Substitutions in a minibinder against a Pirellulales glyoxalase-like protein

Target, a Glyoxalase/Bleomycin resistance-like N-terminal domain-containing protein from Pirellulales (possibly one domain of it): MTAAVKPVVSNMFINLPVQDLPRSVAFFESLGFSINKQFSNEQGACVVLGEHSYAMLLTIPFFETFTTKKTADAKQAVGALIALSVDSREVVDALVNAAGAAGGTPQESSTDHGFMYEWGFEDLDGHMWGPFWMDPNYVQPQEG

Starting minibinder, 87 residues: SYMTEDEREAMSLLKEAINEMLDNPDEDQERSFKVSDVTFDLTFKKDGTLTIDIENEKRYEEVTYDPGDNIDLLFIWLRLLLARFFR

Predicted starting complex, target first:
Amino acid sequence: MTAAVKPVVSNMFINLPVQDLPRSVAFFESLGFSINKQFSNEQGACVVLGEHSYAMLLTIPFFETFTTKKTADAKQAVGALIALSVDSREVVDALVNAAGAAGGTPQESSTDHGFMYEWGFEDLDGHMWGPFWMDPNYVQPQEG
Amino acid sequence: SYMTEDEREAMSLLKEAINEMLDNPDEDQERSFKVSDVTFDLTFKKDGTLTIDIENEKRYEEVTYDPGDNIDLLFIWLRLLLARFFR
Repeated sequence: MTAAVKPVVSNMFINLPVQDLPRSVAFFESLGFSINKQFSNEQGACVVLGEHSYAMLLTIPFFETFTTKKTADAKQAVGALIALSVDSREVVDALVNAAGAAGGTPQESSTDHGFMYEWGFEDLDGHMWGPFWMDPNYVQPQEG
Repeated sequence: SYMTEDEREAMSLLKEAINEMLDNPDEDQERSFKVSDVTFDLTFKKDGTLTIDIENEKRYEEVTYDPGDNIDLLFIWLRLLLARFFR
């Protein structure tokens, strides 16, 4: 008896190049995220986003050891938007307001779609983050 | 993706040693091995603490893993660190 392979991702680690690692660490700490110091050094830092989600902030020279391609400048072009599901509208606002206070760049406005609430910010290197909340109790206006 | 042959060997040996140590948690254990010019010293204590020292003539890194830490995070961090030693 043979079962089909179904990929299930147990953990996600996104590696992001940063210009100034200590400043980026302080930025994410000010948003309320913890740094896993056991898996951090002067060239990389582990930001704990959640139980199974992490951002590995890497200095540019360290990031470039993993590729022959040039490191993209996220302040000049968008390569990705990192969406973060969070527990409430209040958490969305808290993250984006904290990012603005720490030197990041909030998007011009938040959007409430009824069934979800989202806002966004750029971090110190221009990487784009989109915290959002999905209303688990939302009832669609029309029935299928 | 782009692990060198030495990186693959080191990761294989690390994974084997770490899994064996974690499978026998009631014993203090030590393992040492070398890949190319890089020395790996692993120390496991009965309290569940694992220490990995990675060293060559130019560089030294120490990694600790405590009970309850995310094991996948340990392995991804080790994979990142090996690039420092082999590239």

The site on the target included strand residues F13, C46, Y54, M56 and L58, loop residues N11, Q38, F39, N41 and Q43, and helical residues F62, T65 and F66. The binder met it with its fourth strand, its second helix and nearby loop residues.

All structures here were computed, and the effect of each substitution was judged from the modelled interface, not measured. Each mutant was built on the best design so far, called the reference, and compared with it.

Mutant 1. L73→W changed a leucine in the binder's second helix that lay against target F13, F39, C46 and Y54. Predicted affinity decreased sharply, and the starting design remained the reference. The tryptophan mutant could not be placed on the target with confidence, so its contacts were unknown. The large, rigid indole probably did not fit a space already enclosed by four residues.

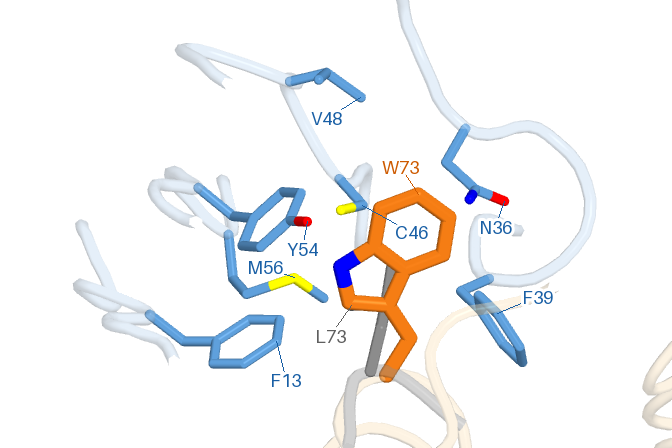
L73→W near target F13, F39, C46 and Y54, with the old side chain in gray, the new one in orange and target residues in blue. The close-ups each come from a single predicted structure, whose polar contacts are dashed; a bond that most other predictions lack is treated as absent in the text.

Mutant 2. D66→E lengthened a binder loop residue that hydrogen-bonded to target Q38. Predicted affinity was about the same, and the substitution was not kept. Glutamate retained the bond and also packed against Q38, but binder T64 lost its own bond to that residue. The gain and loss may have cancelled.

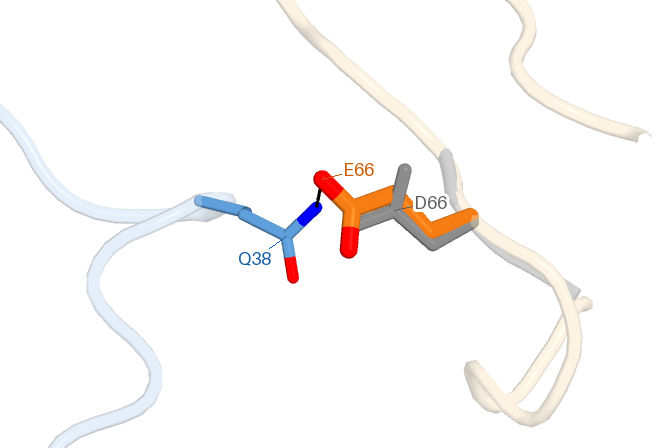
D66→E beside target Q38.

Mutant 3. R87→Q replaced the binder's C-terminal arginine, which donated a hydrogen bond to the backbone of target T65. The mutant was predicted to bind about as tightly as the reference and was set aside. Glutamine only grazed T65, while binder R79 came to rest on target F66. A bond at the end of the chain may have been worth little, or the new packing may have made up for it.

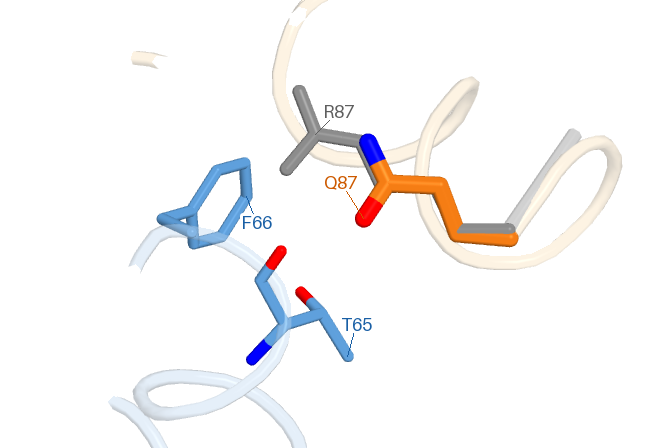
R87→Q near target T65 and F66.

Mutant 4. D69→A trimmed a binder loop aspartate that made only glancing contact with target Q38 and F39. The predicted stability of the complex hardly moved, so D69 stayed. Alanine still brushed Q38. The carboxylate had apparently been neither much help nor much hindrance.

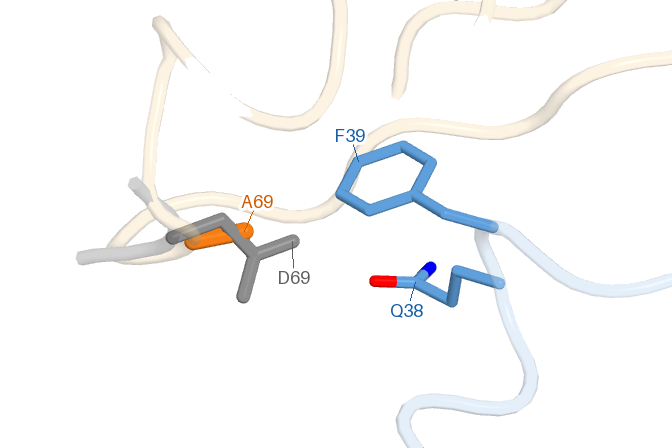
D69→A near target Q38 and F39.

Mutant 5. E61→N altered a residue in the binder's fourth strand that hydrogen-bonded to target N41. Predicted affinity held steady, and the reference was unchanged. Asparagine made the bond too, suggesting that N41 did not need a charged partner. Binder R84 lost its hydrogen bond to target Q43 and its packing on F62, at no evident net cost.

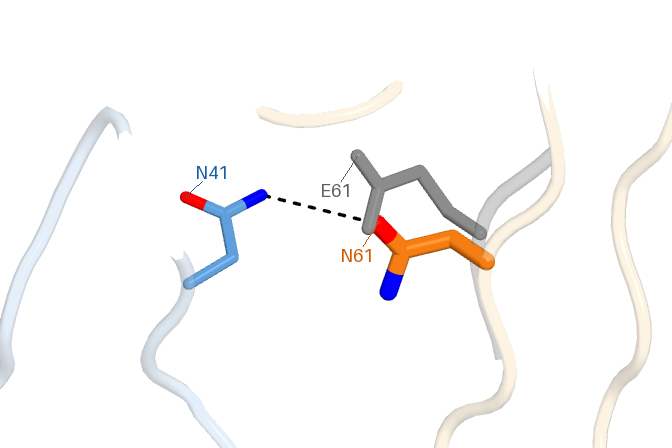
E61→N beside target N41.

Mutant 6. I76→Y changed an isoleucine in the binder's second helix that packed against target F13. The substitution was predicted to stabilize the complex, and this mutant became the reference. Tyrosine kept the F13 contact and reached target N15, both packing against it and forming a hydrogen bond. A ring with a polar tip likely suited this part of the target, where a phenylalanine lay near an amide. The gain came even though binder D72 lost its packing on F13 and binder L80 its packing on target L58.

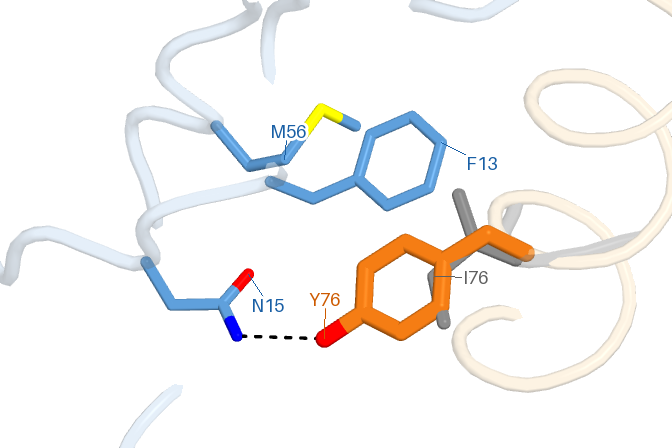
I76→Y with target F13, N15 and M56.

Mutant 7. D26→G removed the side chain of a binder loop residue with no persistent target contact. No appreciable change in affinity was predicted, and the glycine was not carried forward. It made no lasting contact either, and this loop away from the site seemed to tolerate the added flexibility.

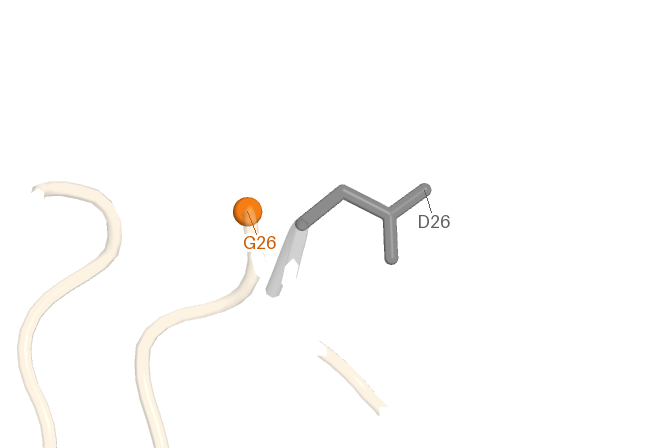
D26→G, with no target residue near enough to draw.

Mutant 8. D72→E extended an aspartate in the binder's second helix that hydrogen-bonded to target N11. The modelled complex was about as stable as before, and D72 was retained. Glutamate formed a bond to the same residue, so either length of acidic side chain appeared able to serve N11.

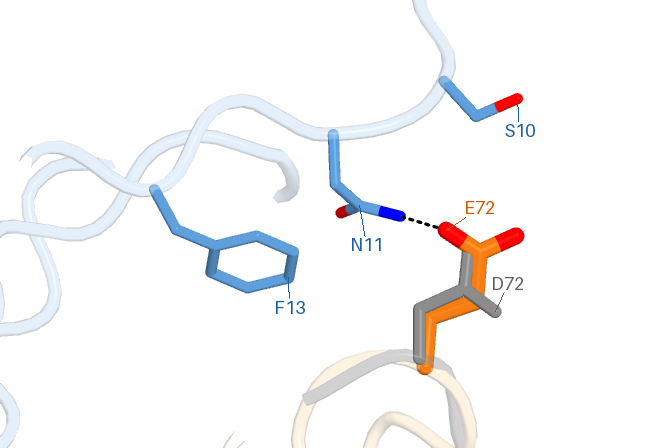
D72→E near target S10, N11 and F13.

Mutant 9. D66→E was tried again, now alongside Y76, at the binder loop position that bonded to target Q38. Predicted affinity was again level with the reference, which stood. Glutamate kept the bond, binder T64 once more lost its bond to Q38, and binder L73 picked up contact with target M56. The repeated loss hinted that the longer side chain competed with T64 for the same glutamine.

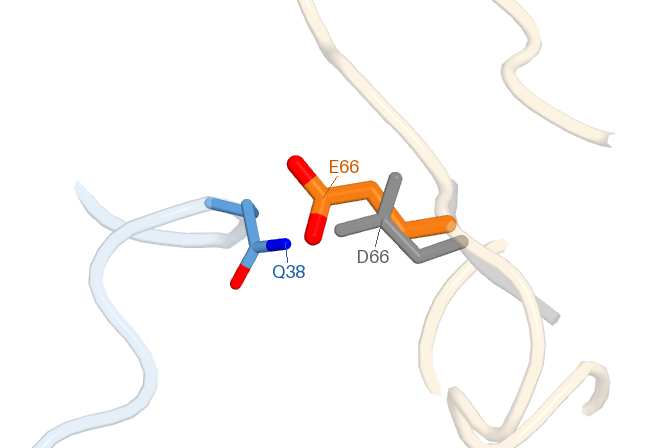
D66→E and target Q38, in the binder carrying Y76.

Mutant 10. R8→Q removed a positive charge from the binder's first helix, at a position with no regular target contact. The effect on predicted binding was negligible, and the mutant was dropped. Glutamine likewise stayed clear of the target. A salt bridge between binder R84 and target E42 disappeared, for no obvious reason and without an apparent penalty.

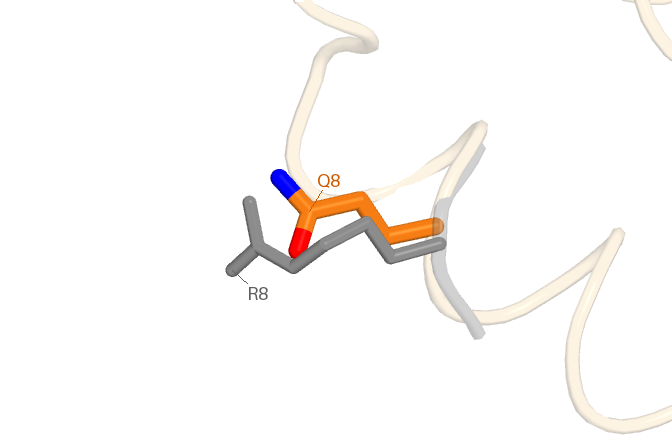
R8→Q, with no target residue within drawing range.

Mutant 11. R79→K exchanged one basic residue for another in the binder's second helix, where the arginine just brushed target F66. The mutant was predicted to bind much as the reference did and was not adopted. Lysine had no consistent target contact, and binder Y76 no longer packed against target N15, though their hydrogen bond survived. The light touch on F66 had probably contributed little.

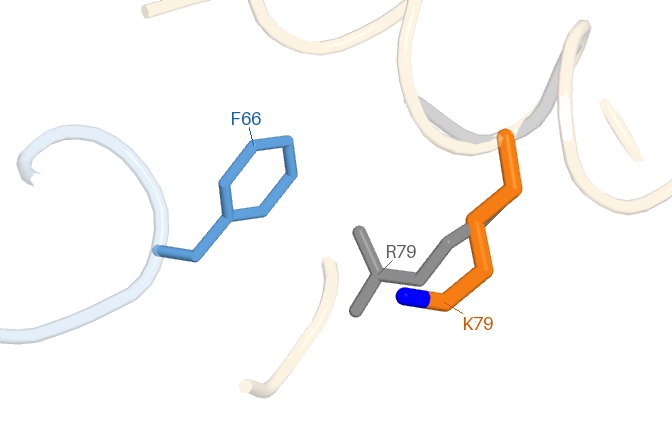
R79→K near target F66.

Mutant 12. L73→Y placed a phenol ring at the binder helix position where leucine met target F13, F39, C46 and Y54. This was predicted to destabilize the complex greatly, and leucine stayed. Tyrosine touched all four residues, plus target N36 and M56, while binder T64 lost its bond to target Q38 and binder Y76 its packing on N15. Touching more residues did not mean fitting better. Together with the tryptophan result, this suggested a pocket too small to take a large aromatic without disturbing the surrounding interface.

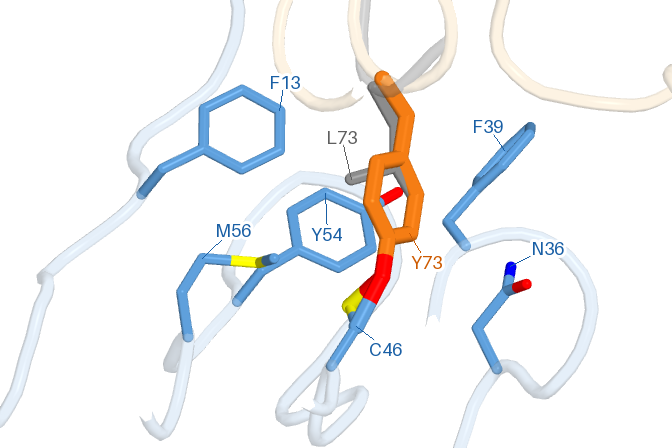
L73→Y among target F13, N36, F39, C46, Y54 and M56.

Mutant 13. E5→P put proline into the binder's first helix, in place of a glutamate with no sustained target contact. Predicted affinity was essentially unchanged, and the reference was kept. Proline also lay off the interface. It often disrupts helices, but was probably tolerated this close to the start of one.

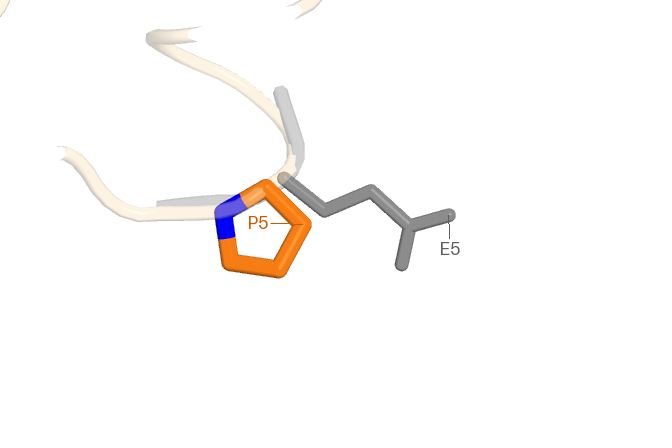
E5→P, with no target residue close enough to show.

Mutant 14. D69→Q gave a longer, neutral side chain to the binder loop position where aspartate only skimmed target Q38. Predicted affinity increased, and the new reference carried both Y76 and Q69. Glutamine formed a hydrogen bond to Q38, although the salt bridge from binder R84 to target E42 was lost. Since alanine had removed the charge without benefit on the starting design, the gain more likely came from the amide's reach and its new bond.

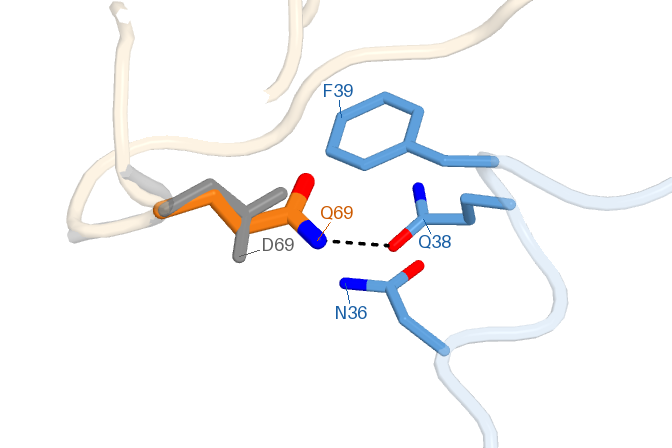
D69→Q near target N36, Q38 and F39.

Mutant 15. L81→Y enlarged a leucine in the binder's second helix that was in slight contact with target N41 and F62. The mutant was predicted to bind more weakly and was discarded. Tyrosine packed against both residues and hydrogen-bonded to target N41 and Q43, and binder Q69 gained a bond to target N36. However, binder E61 lost its bond to N41, and binder L80 its packing on F62. The ring may have crowded out existing interactions, though the contacts alone did not explain the net loss.

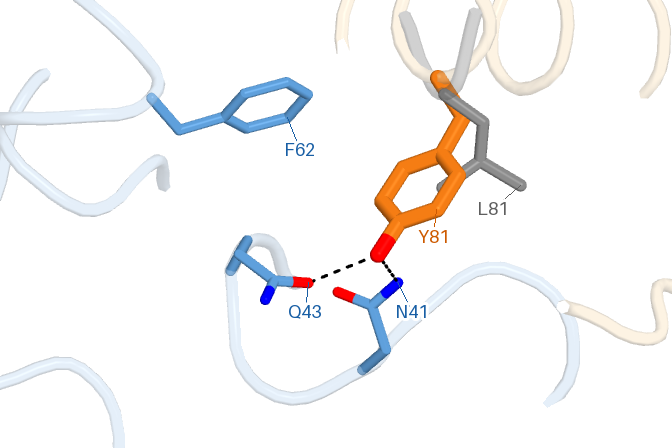
L81→Y near target N41, Q43 and F62.

Mutant 16. R84→L replaced an arginine in the binder's second helix that, in the reference, packed against target Q43 and F62. The mutant was predicted to bind more tightly and became the reference. Leucine kept both contacts, binder E61 gained packing on target N41, and binder L80 lost contact with F62. Arginine had already lost its polar bonds to target E42 and Q43, so leucine plausibly covered the F62 ring without the cost of partly burying an unpaired charge.

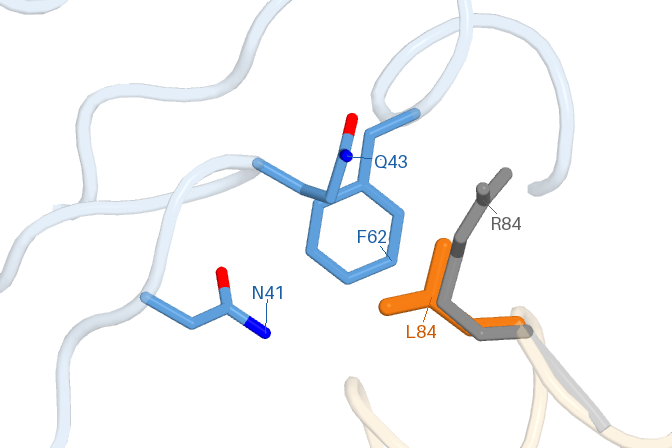
R84→L near target N41, Q43 and F62.

The best design was mutant 16, which combined I76→Y, D69→Q and R84→L. It had a confidently modelled interface and was predicted to bind much more tightly than the starting design.

Final minibinder: SYMTEDEREAMSLLKEAINEMLDNPDEDQERSFKVSDVTFDLTFKKDGTLTIDIENEKRYEEVTYDPGQNIDLLFYWLRLLLALFFR

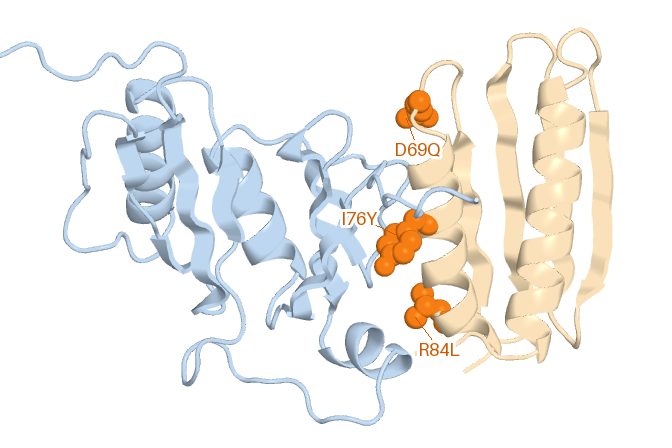
The whole final complex, with the target in pale blue, the binder in pale orange and the side chains that differ from the start as orange spheres.

The predictions favored a closely fitted hydrophobic core on the binder's second helix. Position 73 was best as leucine, in the pocket formed by target F13, F39, C46 and Y54. Position 76 preferred tyrosine, which lay on target F13 and M56 and bonded to N15, and position 84 preferred leucine against target Q43 and F62. Binder V63, L74 and W77 covered target F39, with W77 also spanning S40, N41, G44 and M56, while binder L80 and A83 met target F66. Those five residues were never varied, so their importance was inferred from contacts alone.

Around this core, the predictions favored polar side chains able to reach the target's amides. Binder T64, D66 and Q69 bonded to target Q38, binder N70 and D72 to target N11, and binder E61 to target N41. Similar polar residues were tolerated at binder positions 61, 66 and 72, and the substitutions at 5, 8, 26, 79 and 87 made little difference. The changes to avoid, by these predictions, were large aromatics at binder position 73 and, less severely, tyrosine at 81.